Student: The target is a YCII-related domain-containing protein from Mycoplasmatota: MKTFIYQLKLDPRLYDNHAWTDEGKKAVECHYIRLKEDFEKGIIIHVGRTEDPTYDGFGIVVFNALSIEEAKAYMLDDPAVKGGQMTAKVFPYKQAFHQ

The starting binder is a nanobody, numbered sequentially along its chain: QVQLQESGGGLVQAGGSLRLSCAASGTILEFYDSGWYRQAPGKERELVASIEFDGSTNYADSVKGRFTISRDNAKNTVYLQMNSLKPEDTAVYYCAVGLPSFLRPRGTYDYWGQGTQVTVSS

Modelled complex:
Amino acid sequence: MKTFIYQLKLDPRLYDNHAWTDEGKKAVECHYIRLKEDFEKGIIIHVGRTEDPTYDGFGIVVFNALSIEEAKAYMLDDPAVKGGQMTAKVFPYKQAFHQ
Amino acid sequence: QVQLQESGGGLVQAGGSLRLSCAASGTILEFYDSGWYRQAPGKERELVASIEFDGSTNYADSVKGRFTISRDNAKNTVYLQMNSLKPEDTAVYYCAVGLPSFLRPRGTYDYWGQGTQVTVSS
């Protein structure tokens, strides 16, 4: 198992509150359901997000996978990425300090 | 098809207590910010209390120390415990639910209940 991080950015259109749809809100809910379930299974080490609600804000998912290919597939299967509410990019990741 | 149903309102004498409930269906409150708002006749709707995705709470100055917001994830319900009620607390109380404040400005809510009347007599 190797550690990876994917960084999430909200689609720029969604900083306009009017642009959110019920389908988009549901995709984000499903995104959190998946993250919580996979955290409880031990696949995910940490999930967090900046508290900045502006365009500079971003989220992170730190997780284990067997390869960068598997990690990329995992990121692309995220409901908010598939639905287009968020874009993401995955990187190999080293946890320098953690509790 | 998200629905929020408030209950627990009614008539109470000053100094009394009430507990409001907001039961949610079609959504999982654990993954949202929730709040209680109130609106008295002729006044703007105002935030009373909020509870965020991470459990952080915030209260209007007028209710601090008297009101407590909480969330029961197993029951998918948010509560407002209102103690030491005053006539100025008389209002329709609304439950509100929205995507977390780390995605959108605090106070942005997507779903609203129909409201429950709280009347505090002197």
């Amino acid at each position: 198992m190797k550690t990876f991080i994917y960084q999430l950015k909200l689609d720029p259109r969604l900083y306009d509150n009017h642009a959110w749809t019920d389908e988009g809100k549901k995709a984000v809910e499903c995104h959190y359901i998946r993250l919580k379930e996979d955290f409880e299974k031990g696949i995910i080490i940490h999930v967090g997000r900046t508290e900045d609600p502006t365009y500079d804000g971003f989220g992170i998912v730190v997780f284990n996978a067997l390869s960068i290919e598997e990690a990329k597939a995992y990121m692309l299967d995220d409901p908010a990425v598939k639905g287009g509410q968020m874009t993401a990019k995955v990187f190999p990741y080293k946890q320098a300090f953690h509790q | 098809q998200v629905q929020l149903q408030e209950s627990g309102g009614g008539l109470v004498q000053a100094g009394g207590s009430l507990r409001l409930s907001c039961a949610a269906s079609g959504t999982i409150l654990e993954f949202y910010d929730s709040g209680w708002y109130r609106q008295a006749p002729g006044k703007e709707r105002e935030l009373v209390a909020s509870i965020e995705f991470d459990g952080s709470t915030n209260y209007a100055d007028s209710v601090k120390g008297r009101f407590t917001i909480s969330r029961d994830n197993a029951k998918n319900t948010v509560y407002l415990q209102m103690n030491s009620l005053k006539p100025e607390d008389t209002a329709v109380y609304y439950c509100a639910v929205g995507l977390p404040s780390f995605l959108r400005p605090r106070g942005t809510y997507d779903y609203w209940g129909q409201g429950t009347q709280v009347t505090v007599s002197s």

How does it sit?

Tutor: All structures and outcomes here are computed, not measured. CDR1 lies along a target helix: binder Thr27, Ile28 and Tyr32 hydrogen-bond to Glu29, Glu30 forms a salt bridge with Lys36, and Phe31 rests against target Tyr32, Ile33 and Lys36. From CDR3, Leu99 meets target Trp20, Lys25 and Val28, Phe102 and Leu103 lean on Arg49, Arg104 bonds to Asn17, and Asp110 pairs with Lys25.

Student: With that as the reference, what does Phe31Tyr do?

Tutor: It comes out about level in the prediction, so Phe31 stays. The ring still touches target Tyr32, Ile33 and Lys36, and the added hydroxyl makes no new hydrogen bond to the target.

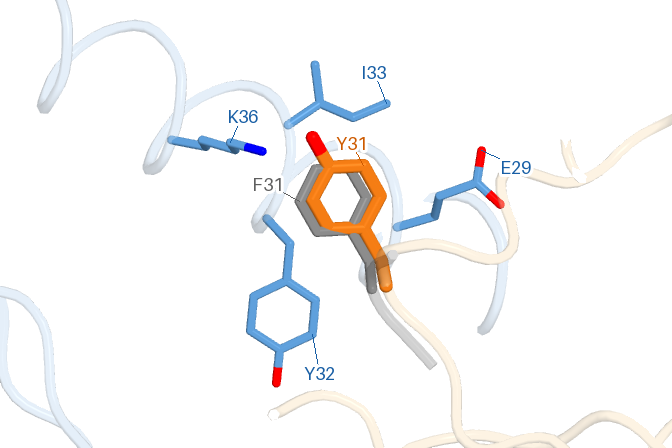
Phe31Tyr beside target Tyr32, Ile33 and Lys36, with the old side chain gray, the new one orange and target residues blue. These views use one predicted model apiece and draw its polar contacts as dashes; only those that persist from model to model count as bonds in the text.

Student: And Thr27Ser/Phe31Met/Thr108Lys?

Tutor: That mutant comes out behind. Ser27 preserves the bond to target Glu29, and Lys108, like the threonine, only grazes Asn17. Met31 trades target Lys36 for Glu29. Losing the ring may matter, but the edits cannot be separated.

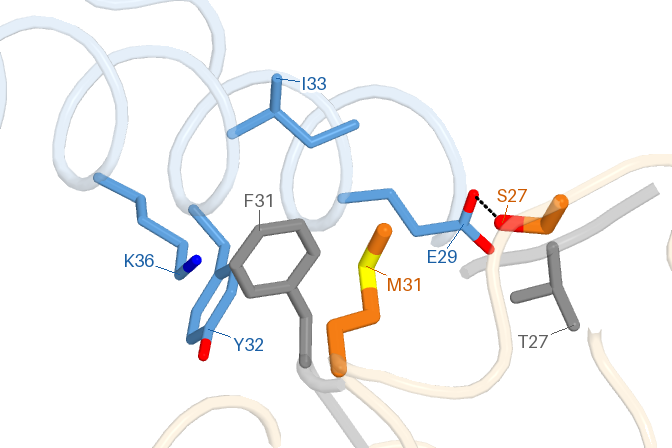
Phe31Met and Thr27Ser with target Glu29, Tyr32, Ile33 and Lys36.

Student: What about Leu103Tyr, in CDR3?

Tutor: It comes out ahead in the prediction and becomes the reference. Where leucine leaned on target Arg49, tyrosine reaches Leu10, Trp20 and Met86, a hydrophobic patch that plausibly suits a larger ring. CDR1 also adjusts: Ile28 and Glu30 gain contact with target Tyr32, while Phe31 leaves Ile33 and Lys36.

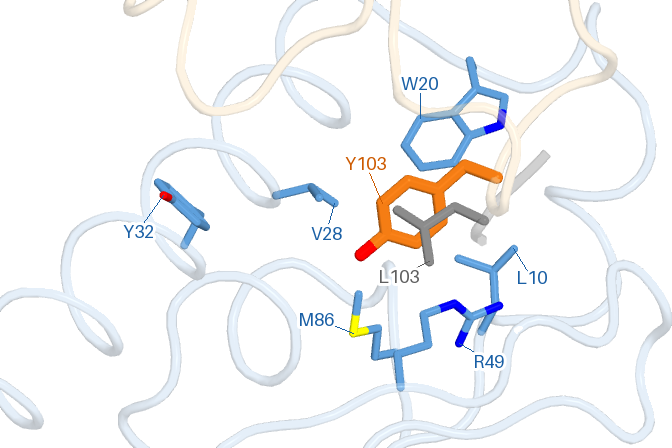
Leu103Tyr among target Leu10, Trp20, Arg49 and Met86.

Student: How does Thr27Ile/Tyr32Leu/Leu99Tyr fare?

Tutor: Far behind, with no reliable placement on the target. It removes the hydroxyls that bonded to target Glu29 and enlarges the side chain beside Trp20 and Lys25. Any of these could contribute.

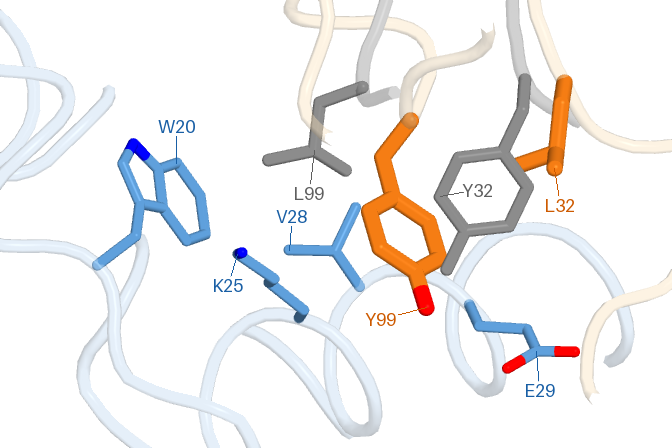
Leu99Tyr and Tyr32Leu with target Trp20, Lys25, Val28 and Glu29.

Student: Glu30Trp, in CDR1?

Tutor: The prediction puts it well behind. Tryptophan still touches target Tyr32 and Lys36, but gives up glutamate's hydrogen bond to the former and salt bridge to the latter. Bulk apparently cannot replace those polar links.

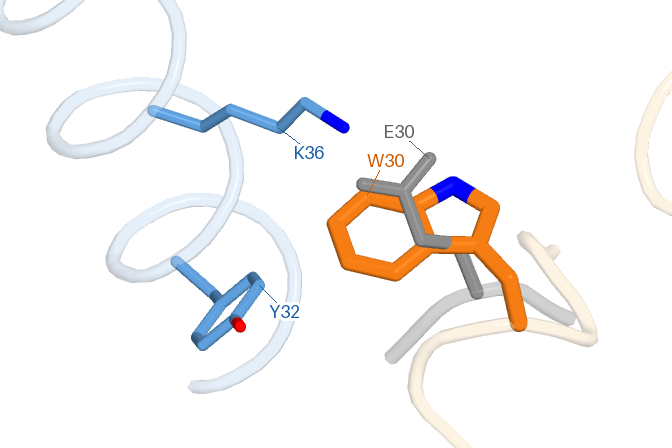
Glu30Trp next to target Tyr32 and Lys36.

Student: What happens with Leu99Phe?

Tutor: It too lands far behind. Phenylalanine meets target Trp20 and Lys25 just as leucine does, but binder Glu30 and Tyr32 lose their hydrogen bonds to the helix. Perhaps the ring is too large to fit without disturbing CDR1.

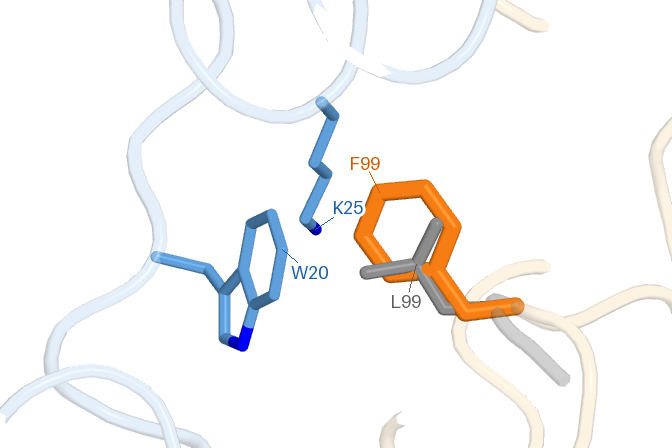
Leu99Phe against target Trp20 and Lys25.

Student: And Phe31Leu?

Tutor: Behind by a wide margin. Leucine keeps target Tyr32 and picks up Ile33, but leaves Val28 and Glu29, while binder Ile28 loses its nonpolar contacts along the helix. A flat aromatic ring seems to seat this loop better.

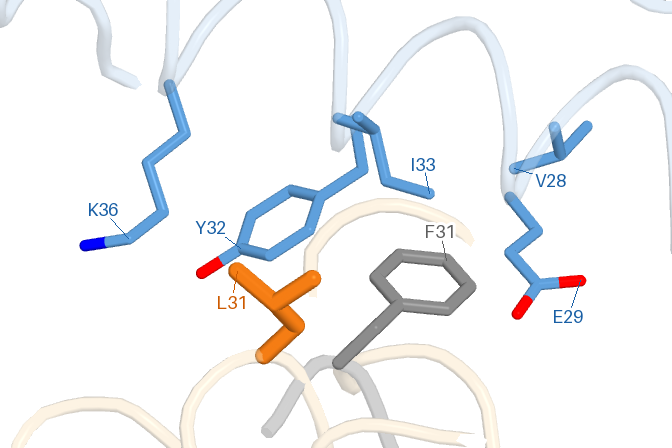
Phe31Leu with target Val28, Glu29, Tyr32 and Ile33.

Student: Where does Thr27Arg come out?

Tutor: Ahead, making it the new reference. Threonine bonded to target Glu29; arginine lies along Lys26 and Glu29 and reaches the backbone of Asp22 with a hydrogen bond. Binder Ile28 regains its backbone bond to Glu29, and Tyr111 bonds to Asp22. These gains appear to outweigh the like charge of nearby Lys26.

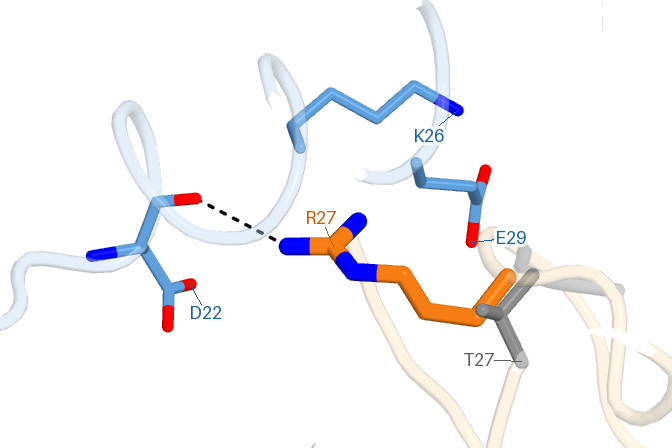
Thr27Arg with target Asp22, Lys26 and Glu29.

Student: What of Gly26Arg/Arg104Leu/Asp110Glu?

Tutor: This mutant trails badly in the prediction, and the binder shifts position. Arg26 gains a salt bridge to target Glu29, and Leu104 swaps Asn17 for Leu10, but Glu110 lacks aspartate's salt bridge to Lys25. No single edit can be blamed.

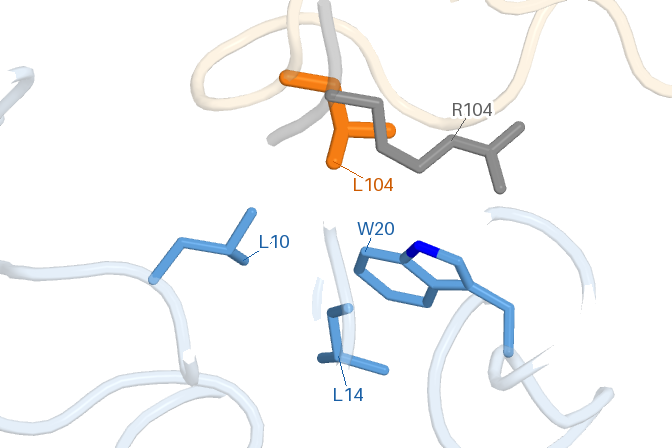
Arg104Leu near target Leu10, Leu14 and Trp20, with the old binder laid onto the new pose.

Student: Suppose the charge is reversed with Glu30Lys?

Tutor: It comes out far behind. Glutamate engaged target Tyr32 and Lys36, whereas lysine finds no lasting partner and the pose moves. Together with the tryptophan result, this suggests that Lys36 wants an acid opposite it.

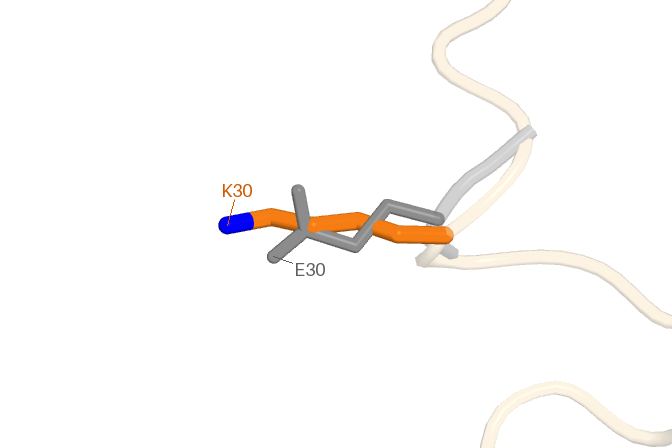
Glu30Lys with the old binder laid onto the new pose and no target residue close enough to draw.

Student: And Gly26Trp/Phe31Asn/Leu99Tyr?

Tutor: Also far behind, and the model cannot place it with confidence. It adds bulk near target Lys26, takes the ring off the helix and enlarges position 99, so several causes are possible.

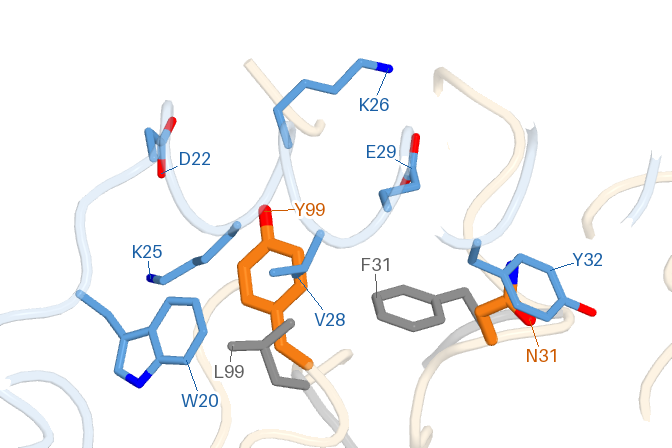
Phe31Asn and Leu99Tyr laid onto the earlier design's pose, near target Trp20, Lys25, Val28, Glu29 and Tyr32.

Student: Does Tyr103Phe make a difference?

Tutor: It falls a long way behind. The pose shifts, and the ring keeps target Leu10 but loses Trp20 and Met86. The hydroxyl may help orient it, although the reference shows no hydrogen bond from it to the target, so the contacts leave the reason open.

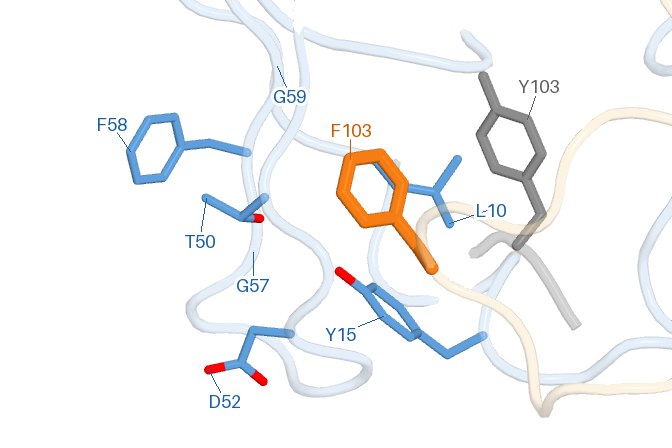
Tyr103Phe with target Leu10, Tyr15, Thr50 and Asp52.

Student: How about the binder's Tyr32Trp?

Tutor: The prediction has it roughly even, so the reference is unchanged. Like tyrosine, tryptophan can donate a hydrogen bond, and it keeps the one to target Glu29 while its ring rests against Lys25.

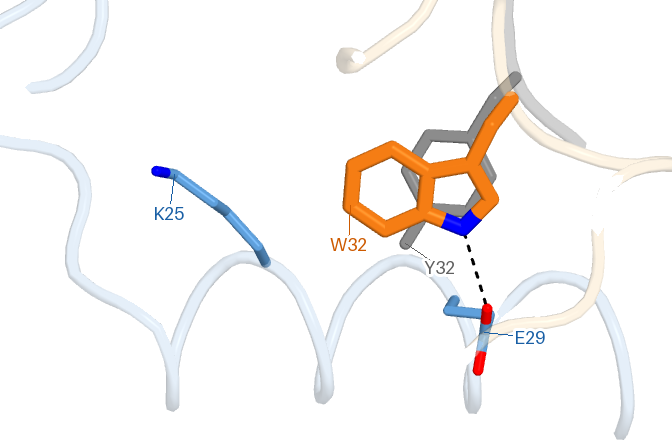
Tyr32Trp beside target Lys25 and Glu29.

Student: And Tyr32Phe?

Tutor: That comes out well behind. The ring still touches target Glu29 but cannot hydrogen-bond to it, and a new salt bridge from binder Arg27 does not compensate. A donor seems important here.

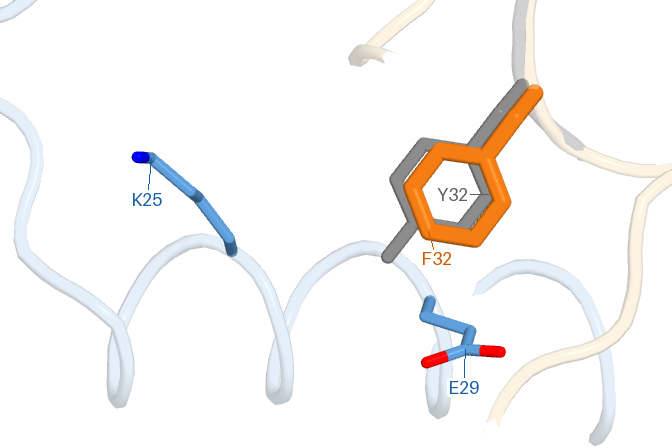
Tyr32Phe beside target Lys25 and Glu29.

Student: What does Ile28Met/Leu99Trp/Phe102Trp give?

Tutor: A mutant far behind the reference, without a dependable pose. The original residues touched the target's helix, Trp20 and Arg49, respectively. Crowding at position 99 would fit the Leu99Phe result, but the other edits may contribute.

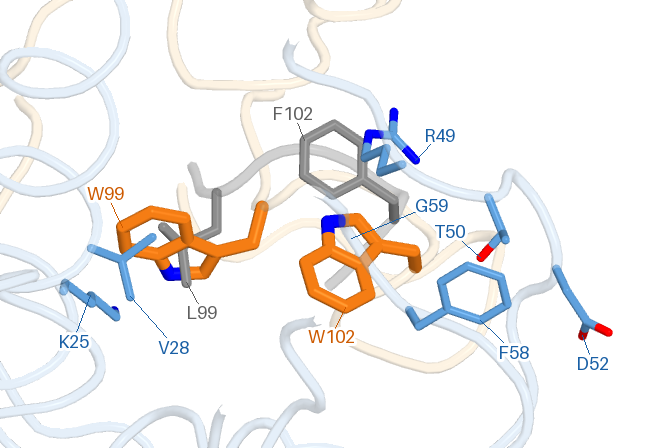
Phe102Trp and Leu99Trp with target Lys25, Val28, Arg49 and Thr50.

Student: What if the edit is Tyr32Arg?

Tutor: It ends up far behind in the prediction. Arginine does form a salt bridge with target Glu29, but the binder moves and Ile28 loses its backbone bond to that residue. Position 32 seems to need a ring as well as a donor.

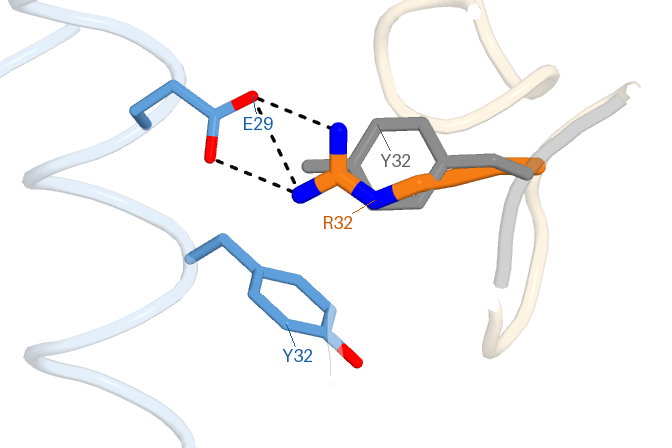
Tyr32Arg with target Glu29 and Tyr32, the old binder laid onto the new pose.

Student: And Leu99Arg?

Tutor: Far behind, with no trustworthy pose. Leucine sat against target Trp20 and Lys25, and a long, positive side chain probably suits neither that nonpolar contact nor the lysine's charge.

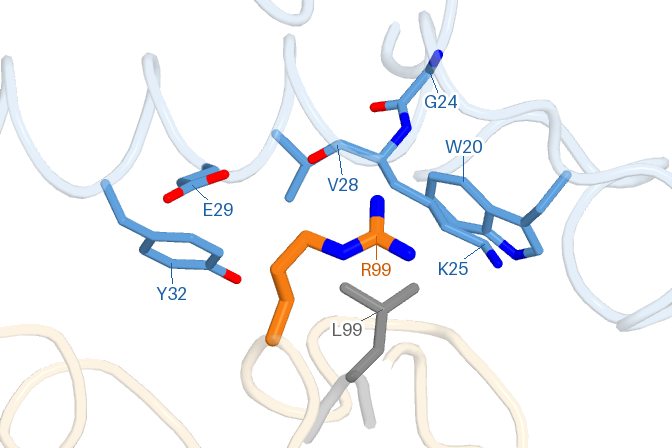
Leu99Arg among target Trp20, Lys25, Val28 and Glu29.

Student: How does Ile28Lys/Tyr32Trp/Ser34Thr do?

Tutor: It comes out ahead and takes over as the reference. Lys28 keeps the backbone bond to target Glu29 and the contact with Ile33. Trp32 bonds to Glu29 and lies against Lys25, while Thr34, like the serine, makes no steady contact. Binder Phe31 regains target Ile33 and Lys36, and Leu99 regains Val28, though Glu30 lets go of target Tyr32. Tyr32Trp alone came out level, so the gain presumably involves the other edits or the combination.

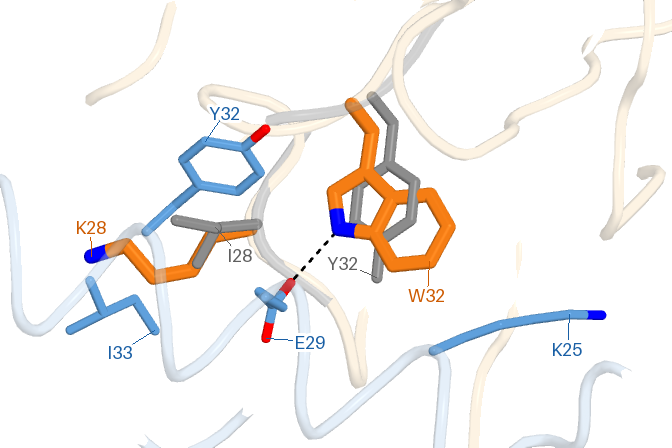
Ile28Lys and Tyr32Trp with target Lys25, Glu29, Tyr32 and Ile33.

Student: What about Leu99Tyr by itself?

Tutor: The prediction leaves it far behind, unable to settle on a pose. Leucine fitted among target Trp20, Lys25 and Val28, where tyrosine is probably too large. This edit might alone account for the earlier combinations containing it.

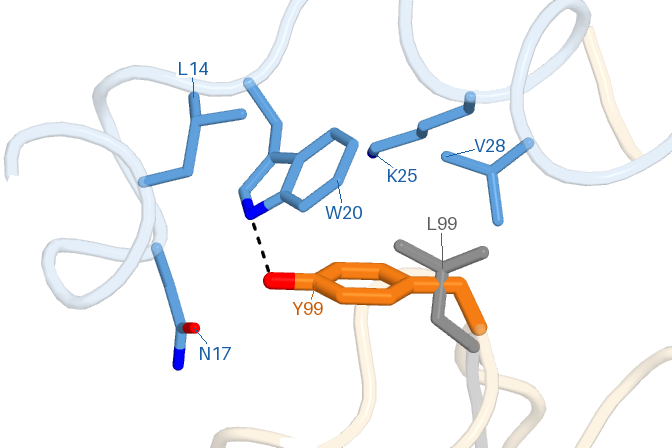
Leu99Tyr near target Trp20, Lys25 and Val28.

Student: Which design is best overall?

Tutor: The one carrying Thr27Arg/Ile28Lys/Tyr32Trp/Ser34Thr/Leu103Tyr, which comes out far ahead of the start, with a confidently predicted interface: QVQLQESGGGLVQAGGSLRLSCAASGRKLEFWDTGWYRQAPGKERELVASIEFDGSTNYADSVKGRFTISRDNAKNTVYLQMNSLKPEDTAVYYCAVGLPSFYRPRGTYDYWGQGTQVTVSS

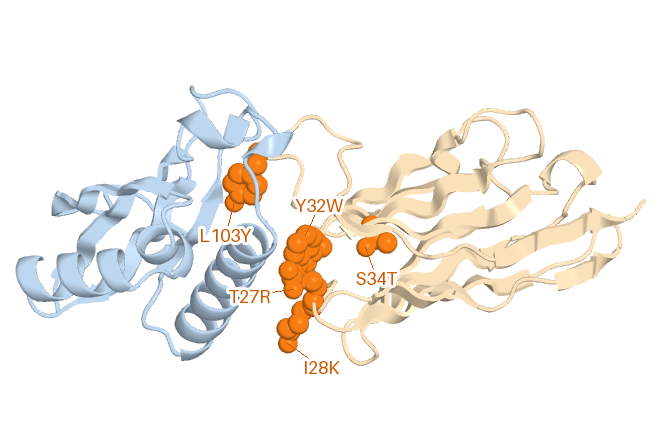
The final complex, with the target pale blue, the binder pale orange and side chains that differ from the start as orange spheres.

Student: So what does this target want from a binder?

Tutor: In CDR1, the predictions favor an aromatic hydrogen-bond donor at 32 for target Glu29, an aromatic ring at 31 against the helix, and glutamate at 30 opposite Lys36. They also favor arginine at 27, reaching Asp22, while position 28 bonds to Glu29 through its backbone and accepts isoleucine or lysine.

In CDR3, they favor leucine at 99 and tyrosine at 103, which in the final model touches target Leu10, Val28, Arg49 and Met86 and hydrogen-bonds to target Tyr32. Binder Phe102, Arg104 and Asp110 hold on to Arg49, Asn17 and Lys25, respectively, though none is tested alone.

The changes to avoid, by these predictions, are a ring or a positive charge at 99, loss of the acid at 30, loss of the ring at 31, loss of either ring or donor at 32, and removal of the hydroxyl at 103.